Biochemist: The target is a Clp R domain-containing protein from the Terrabacteria group, possibly just one domain of it: MQEARTSPRMKRVLERAAEIGWVHTGEPFVGTENVLRALVEDQDGIAASVLRELGVTHRIAERLDQIMSSTSYRTPSRTLHVTPPDE

The starting design is a 65-residue minibinder: SSREELERASDRFDDILDRALDRLKKRMKSVSGVDDDEEDDILDDFIDTMFAAIDDLFDAMERAS

Computed backbone of the complex, before any changes:
Amino acid sequence: MQEARTSPRMKRVLERAAEIGWVHTGEPFVGTENVLRALVEDQDGIAASVLRELGVTHRIAERLDQIMSSTSYRTPSRTLHVTPPDE
Amino acid sequence: SSREELERASDRFDDILDRALDRLKKRMKSVSGVDDDEEDDILDDFIDTMFAAIDDLFDAMERAS
């Protein structure tokens, strides 16, 4: 039986998501999409294990890519960054 | 305390994740291999559930900061 507690792994996932956001934007912020992507890509995590079992890992990643690439995506997801958006 | 609030939020997120994964697994097995549109709806529901859970986690992190 796997003990699927994500508390310490969640901390690691959040740190990885922050690194990804920093590398992509050069700004110290983390979006909710970054966290979900990091969560599903963490091969030691329960989410990645279940998605792999179901054979849907690729489809989840594609749908996340579609959400982030959508022309209606104008407002960033929740962030810890204080920079106001431009008009 | 801020540490206690973050621990509660982390535990709640873990619970939401476990339930969302269990629901995803059951629903996908119920309709698997027949209707791609129905499967896409199930995947979108999982994604929406997780976005909401992460927003709740961010709320707690902001209050604790």
């Amino acid at each position: 039986m796997q003990e699927a507690r994500t508390s310490p792994r969640m901390k690691r996932v959040l740190e990885r998501a922050a690194e990804i956001g920093w590398v992509h934007t050069g700004e110290p912020f983390v979006g909710t999409e970054n966290v979900l992507r990091a969560l599903v890509e963490d091969q030691d995590g329960i989410a990645a294990s279940v998605l792999r079992e179901l054979g849907v890992t690729h489809r989840i990643a594609e749908r996340l890519d579609q959400i982030m690439s959508s022309t209606s995506y104008r407002t960033p997801s929740r962030t810890l960054h204080v920079t106001p958006p431009d008009e | 305390s801020s540490r206690e609030e973050l621990e509660r939020a982390s535990d709640r997120f873990d619970d939401i994740l476990d339930r969302a994964l269990d629901r995803l697994k059951k629903r996908m097995k119920s309709v698997s291999g027949v209707d791609d549109d129905e499967e896409d709806d199930i995947l979108d529901d999982f994604i929406d559930t997780m976005f909401a859970a992460i927003d709740d986690l961010f709320d707690a992190m902001e209050r604790a900061s």

What does the site look like?

Structural biologist: Two binder helices cover a largely helical, hydrophobic target surface that includes M10, V35, L36, V50, L54 and I60. Target arginines R9, R59, R63 and R78 add positive charge. All structures and outcomes here are computational predictions, judged at the interface rather than measured.

Biochemist: What does L43Y+F58D do in the first trial?

Structural biologist: In helix 2, binder L43 touches target V56, R59 and I60, while F58 nestles against target V30, G31, T32, V35 and R78. Predicted affinity falls sharply. Y43 keeps its neighbors and adds target R63, but D58 leaves the ring's patch for target L80 and the H81 backbone. Lost aromatic packing is the likelier cause.

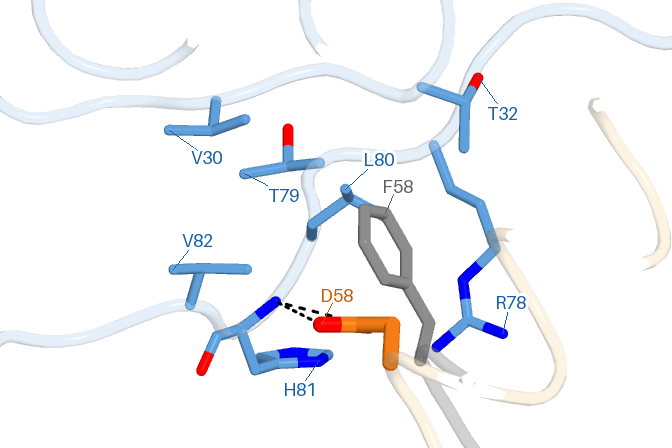
F58D near target V30, T32, R78 and H81, with the old side chain gray, the new one orange and target residues blue. Each close-up shows one of several predicted models, with close polar atoms joined by dashes; the discussion ignores those that don't recur across predictions.

Biochemist: And D14R+L24Y+K29E, in helix 1?

Structural biologist: Binder D14 grazes target R5 and S7, L24 meets target L54, and K29 brushes target E53. This variant is less likely to bind, by the model. Y24 adds target L51 and V56, E29 has no stable partner, and R14 reaches target I46 but approaches R9. Charge repulsion and lost packing elsewhere may both contribute.

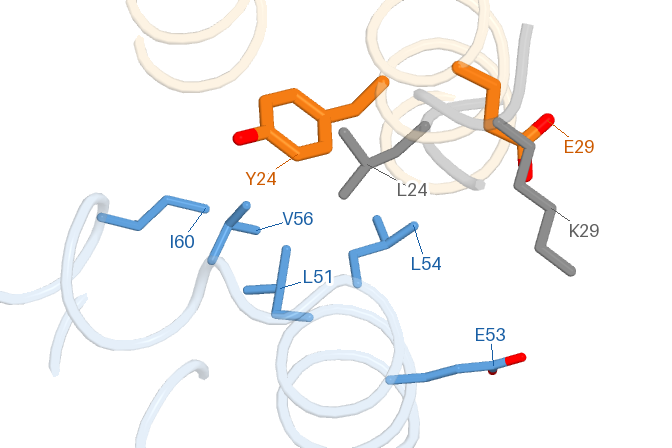
L24Y+K29E beside target L51, E53, L54 and V56.

Biochemist: What about L43F+I54V?

Structural biologist: Binder L43 lies against target V56, R59 and I60, and I54 against target T32, V35 and L36. Predicted affinity falls. F43 keeps the same partners, V54 loses target L36, and binder D40 loses its salt bridge to target R63. The bulkier ring may disturb its neighbors, though neither mutation is isolated.

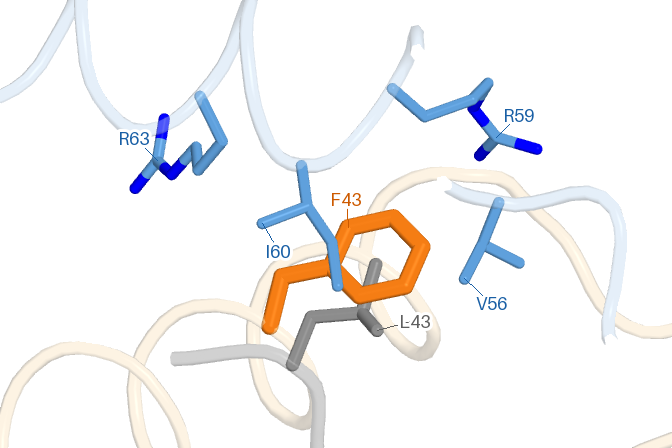
L43F among target V56, R59, I60 and R63.

Biochemist: How does M28L+D40Q fare?

Structural biologist: Binder M28 touches target L54, and D40 pairs with target R59 and R63. Predicted affinity holds steady. L28 preserves the contact and Q40 hydrogen-bonds to R59, apparently an adequate substitute.

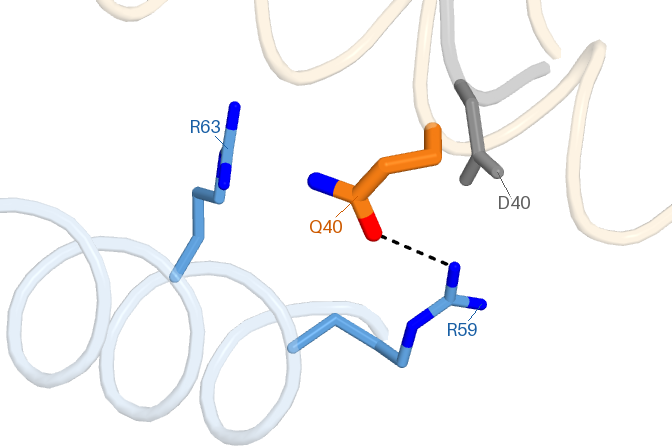
D40Q with target R59 and R63.

Biochemist: What happens with D14Q+I54S+F58D?

Structural biologist: Binder D14 skims target R5 and S7, while I54 and F58 share the surface around target T32 and V35. By the model, binding is less likely. Q14 gains target M10, but S54 retains only T32 and D58 makes just glancing contacts. Stripping hydrophobic cover from this patch probably explains it.

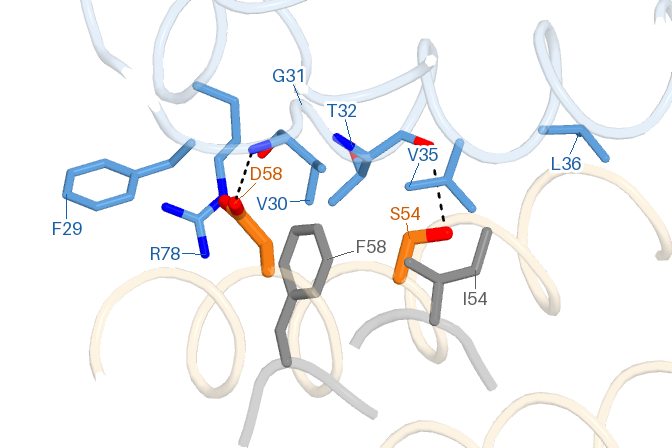
I54S+F58D near target V30, T32, V35 and R78.

Biochemist: And D14G+D44E?

Structural biologist: Binder D14 has only those faint contacts, whereas D44 forms a salt bridge with target R63. Predicted affinity is about the same. G14 makes no lasting contact and E44 keeps the bridge, suggesting either acid can reach.

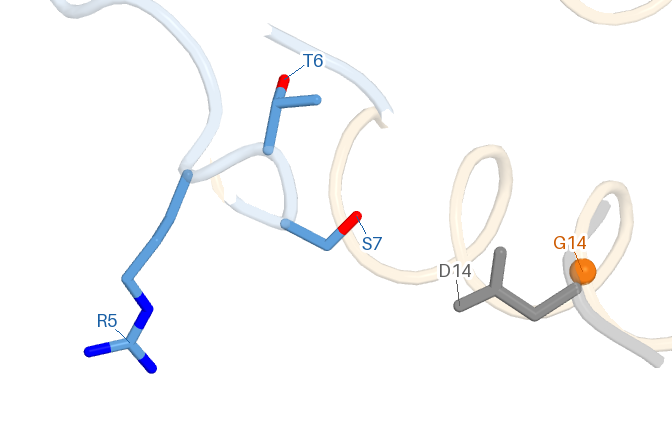
D14G beside target R5, T6 and S7.

Biochemist: What does L21Y+F51V give?

Structural biologist: Binder L21, in helix 1, rests on target I46, A47 and V50. F51, in helix 2, spans target T32, E33, L36, L64 and I67. Predicted affinity falls steeply. Y21 retains only A47, and V51 scarcely reaches the target. One side chain seems too large and the other too small, but their effects cannot be separated.

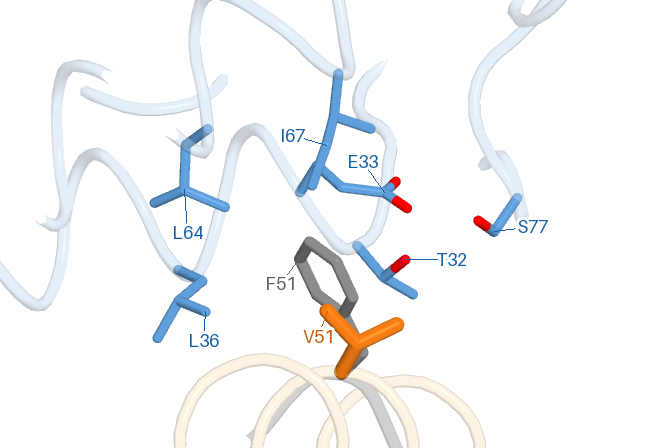
F51V amid target T32, E33, L36, L64 and I67.

Biochemist: How about L17E+I54T?

Structural biologist: Binder L17, in helix 1, touches target L39, and I54 covers target T32, V35 and L36. Predicted affinity rises, so this replaces the starting design as the current lead. E17 forms a salt bridge with target R9, while binder F13 takes over against L39. T54, branched like isoleucine, keeps T32 and V35. The new charge pair plausibly helps, although the mutations arrive together.

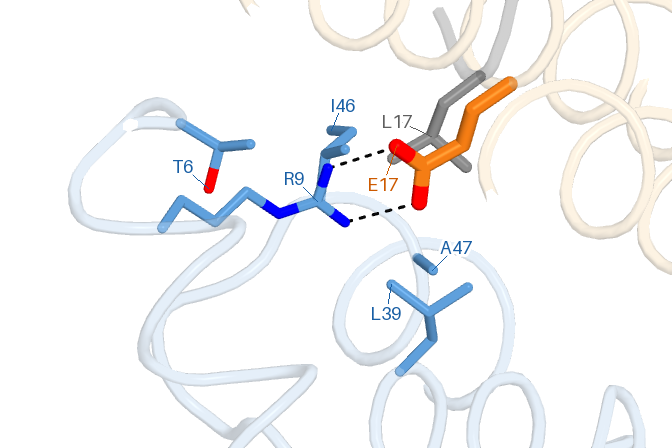
L17E near target R9, L39 and I46.

Biochemist: From that lead, what does E17K+L57K+S65N do?

Structural biologist: Binder E17 pairs with target R9, L57 touches target M10, and terminal S65 has no regular partner. The design is less likely to bind, by the model. K17 loses the bridge, K57 hardly reaches M10, and N65 stays free. Binder D14 also loses a bridge to R9, and F13 loses its packing. Lysines probably suit neither the arginine nor the hydrophobic surface nearby.

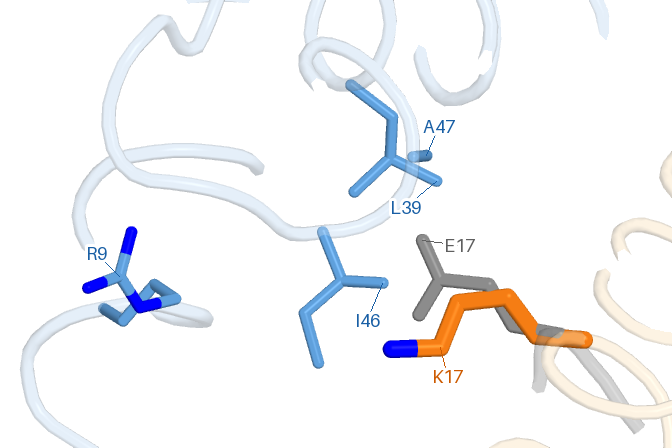
E17K near target R9, L39 and I46.

Biochemist: And L21F+D40Q?

Structural biologist: Binder L21 sits on target I46, A47 and V50, and D40 bridges target R59 and R63. There is a large fall in predicted affinity. F21 trades target I46 for L51, and Q40 merely grazes R63. Since D40Q is tolerated alongside M28L, suspicion rests on the ring, consistent with the tyrosine trial at this position.

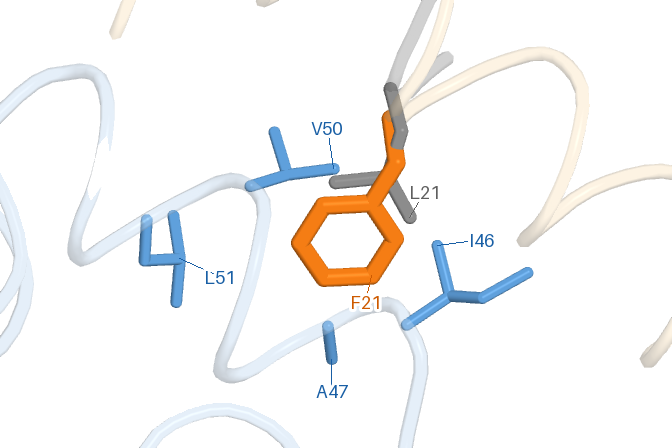
L21F against target I46, A47, V50 and L51.

Biochemist: What comes of S10G+E39Q?

Structural biologist: Binder S10 touches target T6, and E39 pairs with target R59. The model finds binding about as likely as before. G10 gives up its contact and Q39 hydrogen-bonds to R59, so a neutral polar group seems sufficient there.

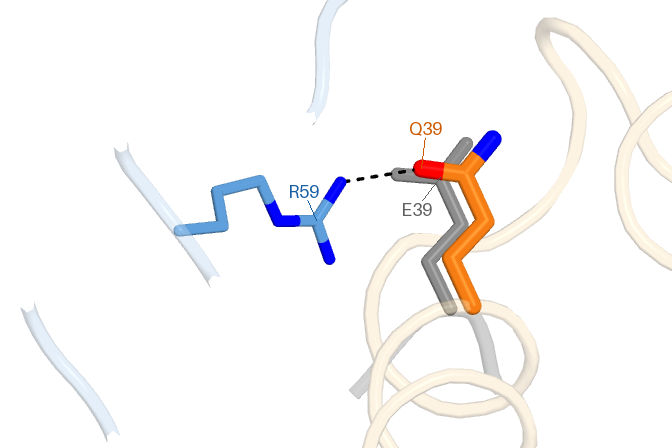
E39Q with target R59.

Biochemist: And E7Q+S10L+M61I?

Structural biologist: Binder E7 brushes target R5, S10 meets target T6, and M61 touches target L14 and L80. Predicted affinity is essentially unchanged. Q7 hydrogen-bonds to T6, L10 reaches target M10, and I61 keeps only L80. These exchanges may balance out.

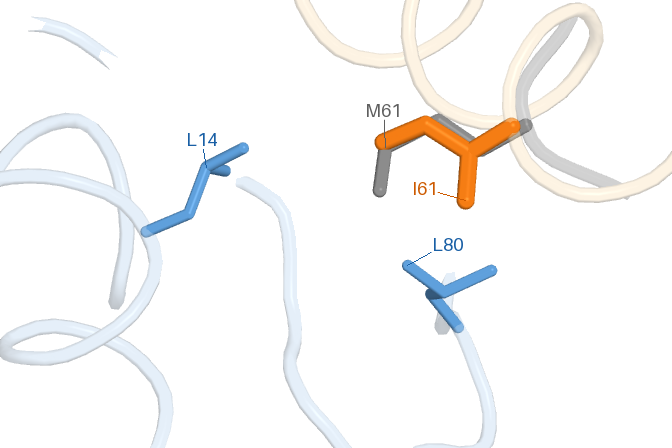
M61I with target L14 and L80.

Biochemist: What about M50Q+E62L, in helix 2?

Structural biologist: Binder M50 leans on target L36, and E62 skims target L80. Predicted affinity stays level. Q50 still meets L36, perhaps because glutamine has a similar reach, and L62 finds no stable partner.

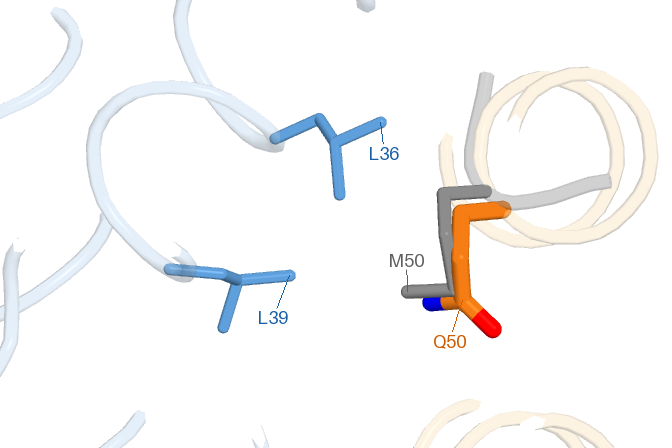
M50Q beside target L36 and L39.

Biochemist: How does I47F+F51Y fare?

Structural biologist: Binder I47 contacts target L36, I60, R63 and I67, next to F51's broad footprint. Binding becomes less likely, by the model. F47 exchanges target L36 and I67 for L64. Y51 hydrogen-bonds to target T32 but loses E33, L64 and I67. The extra bulk probably spoils a close fit.

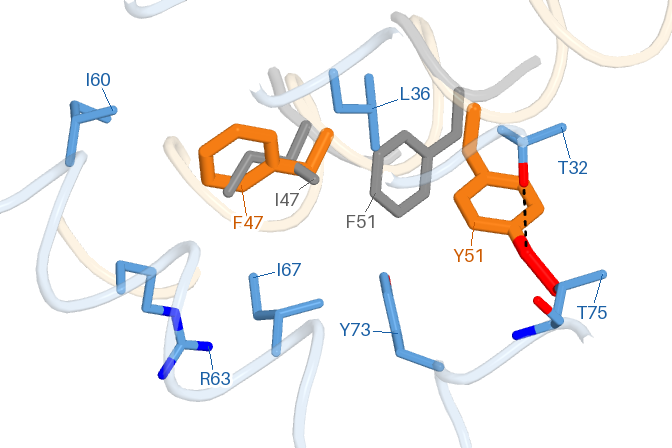
I47F+F51Y among target T32, L36, I60, R63 and I67.

Biochemist: And L24Y+D55W+F58Q?

Structural biologist: Binder L24 touches target L54, D55 pairs with target R78, and F58 covers the patch around target V30 and T32. Predicted affinity falls a long way. The binder cannot be placed reliably, so contacts offer no explanation, though losing F58 fits the earlier pattern.

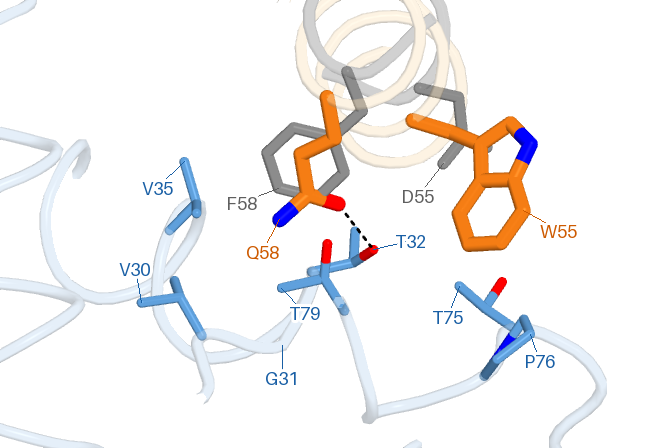
D55W+F58Q with target V30, T32, V35 and T79.

Biochemist: What does D41R+M61I+E62R do?

Structural biologist: Binder D41 has no consistent target contact, M61 touches target L14 and L80, and E62 grazes L80. The design is more likely to bind, by the model, and becomes the current lead. R41 remains unengaged, I61 keeps L80, and R62 hydrogen-bonds to the backbone of target T79, a residue that binder F58 now touches too. The earlier trial containing M61I also gains that F58 contact without improving, so R62 is a plausible contributor, though unproven.

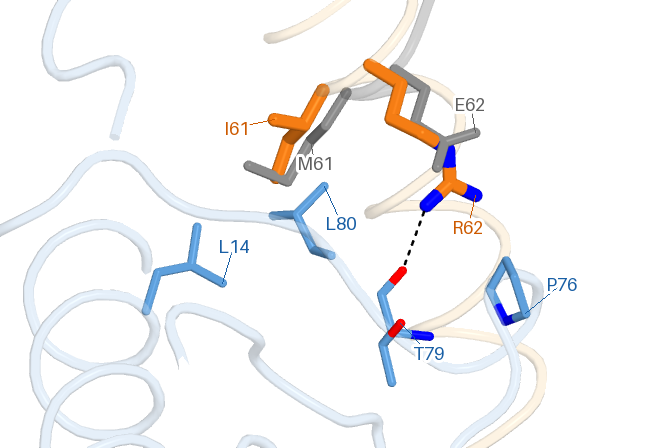
M61I+E62R near target L14, T79 and L80.

Biochemist: Which design is best overall?

Structural biologist: The one carrying L17E+D41R+I54T+M61I+E62R, with a confidently modelled interface and predicted affinity far above the start: SSREELERASDRFDDIEDRALDRLKKRMKSVSGVDDDEEDRILDDFIDTMFAATDDLFDAIRRAS

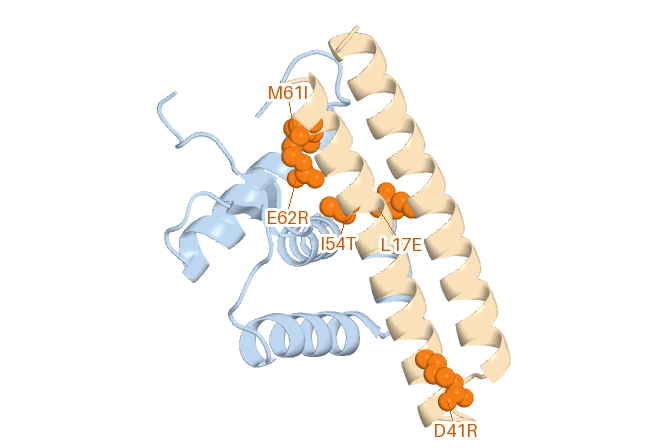
The whole final complex, with the target pale blue, the binder pale orange and side chains that differ from the start as orange spheres.

Biochemist: So what does this target want from a binder?

Structural biologist: The predictions favor a closely fitted hydrophobic core: phenylalanines at binder positions 51 and 58, with aliphatic side chains at 21, 24, 43 and 47. Threonine can serve at 54.

Around that core, they favor acids at binder 14 and 17 facing target R9, an acid at 44 facing target R63, and possibly arginine at 62 reaching the target backbone. Binder positions 10, 14, 39 and 50 appear fairly forgiving.

Because mutations come in groups, individual preferences remain inferences. Still, the predictions argue against aromatic rings at those aliphatic positions, smaller or more polar replacements for either phenylalanine, and added positive charge near target R9 and M10.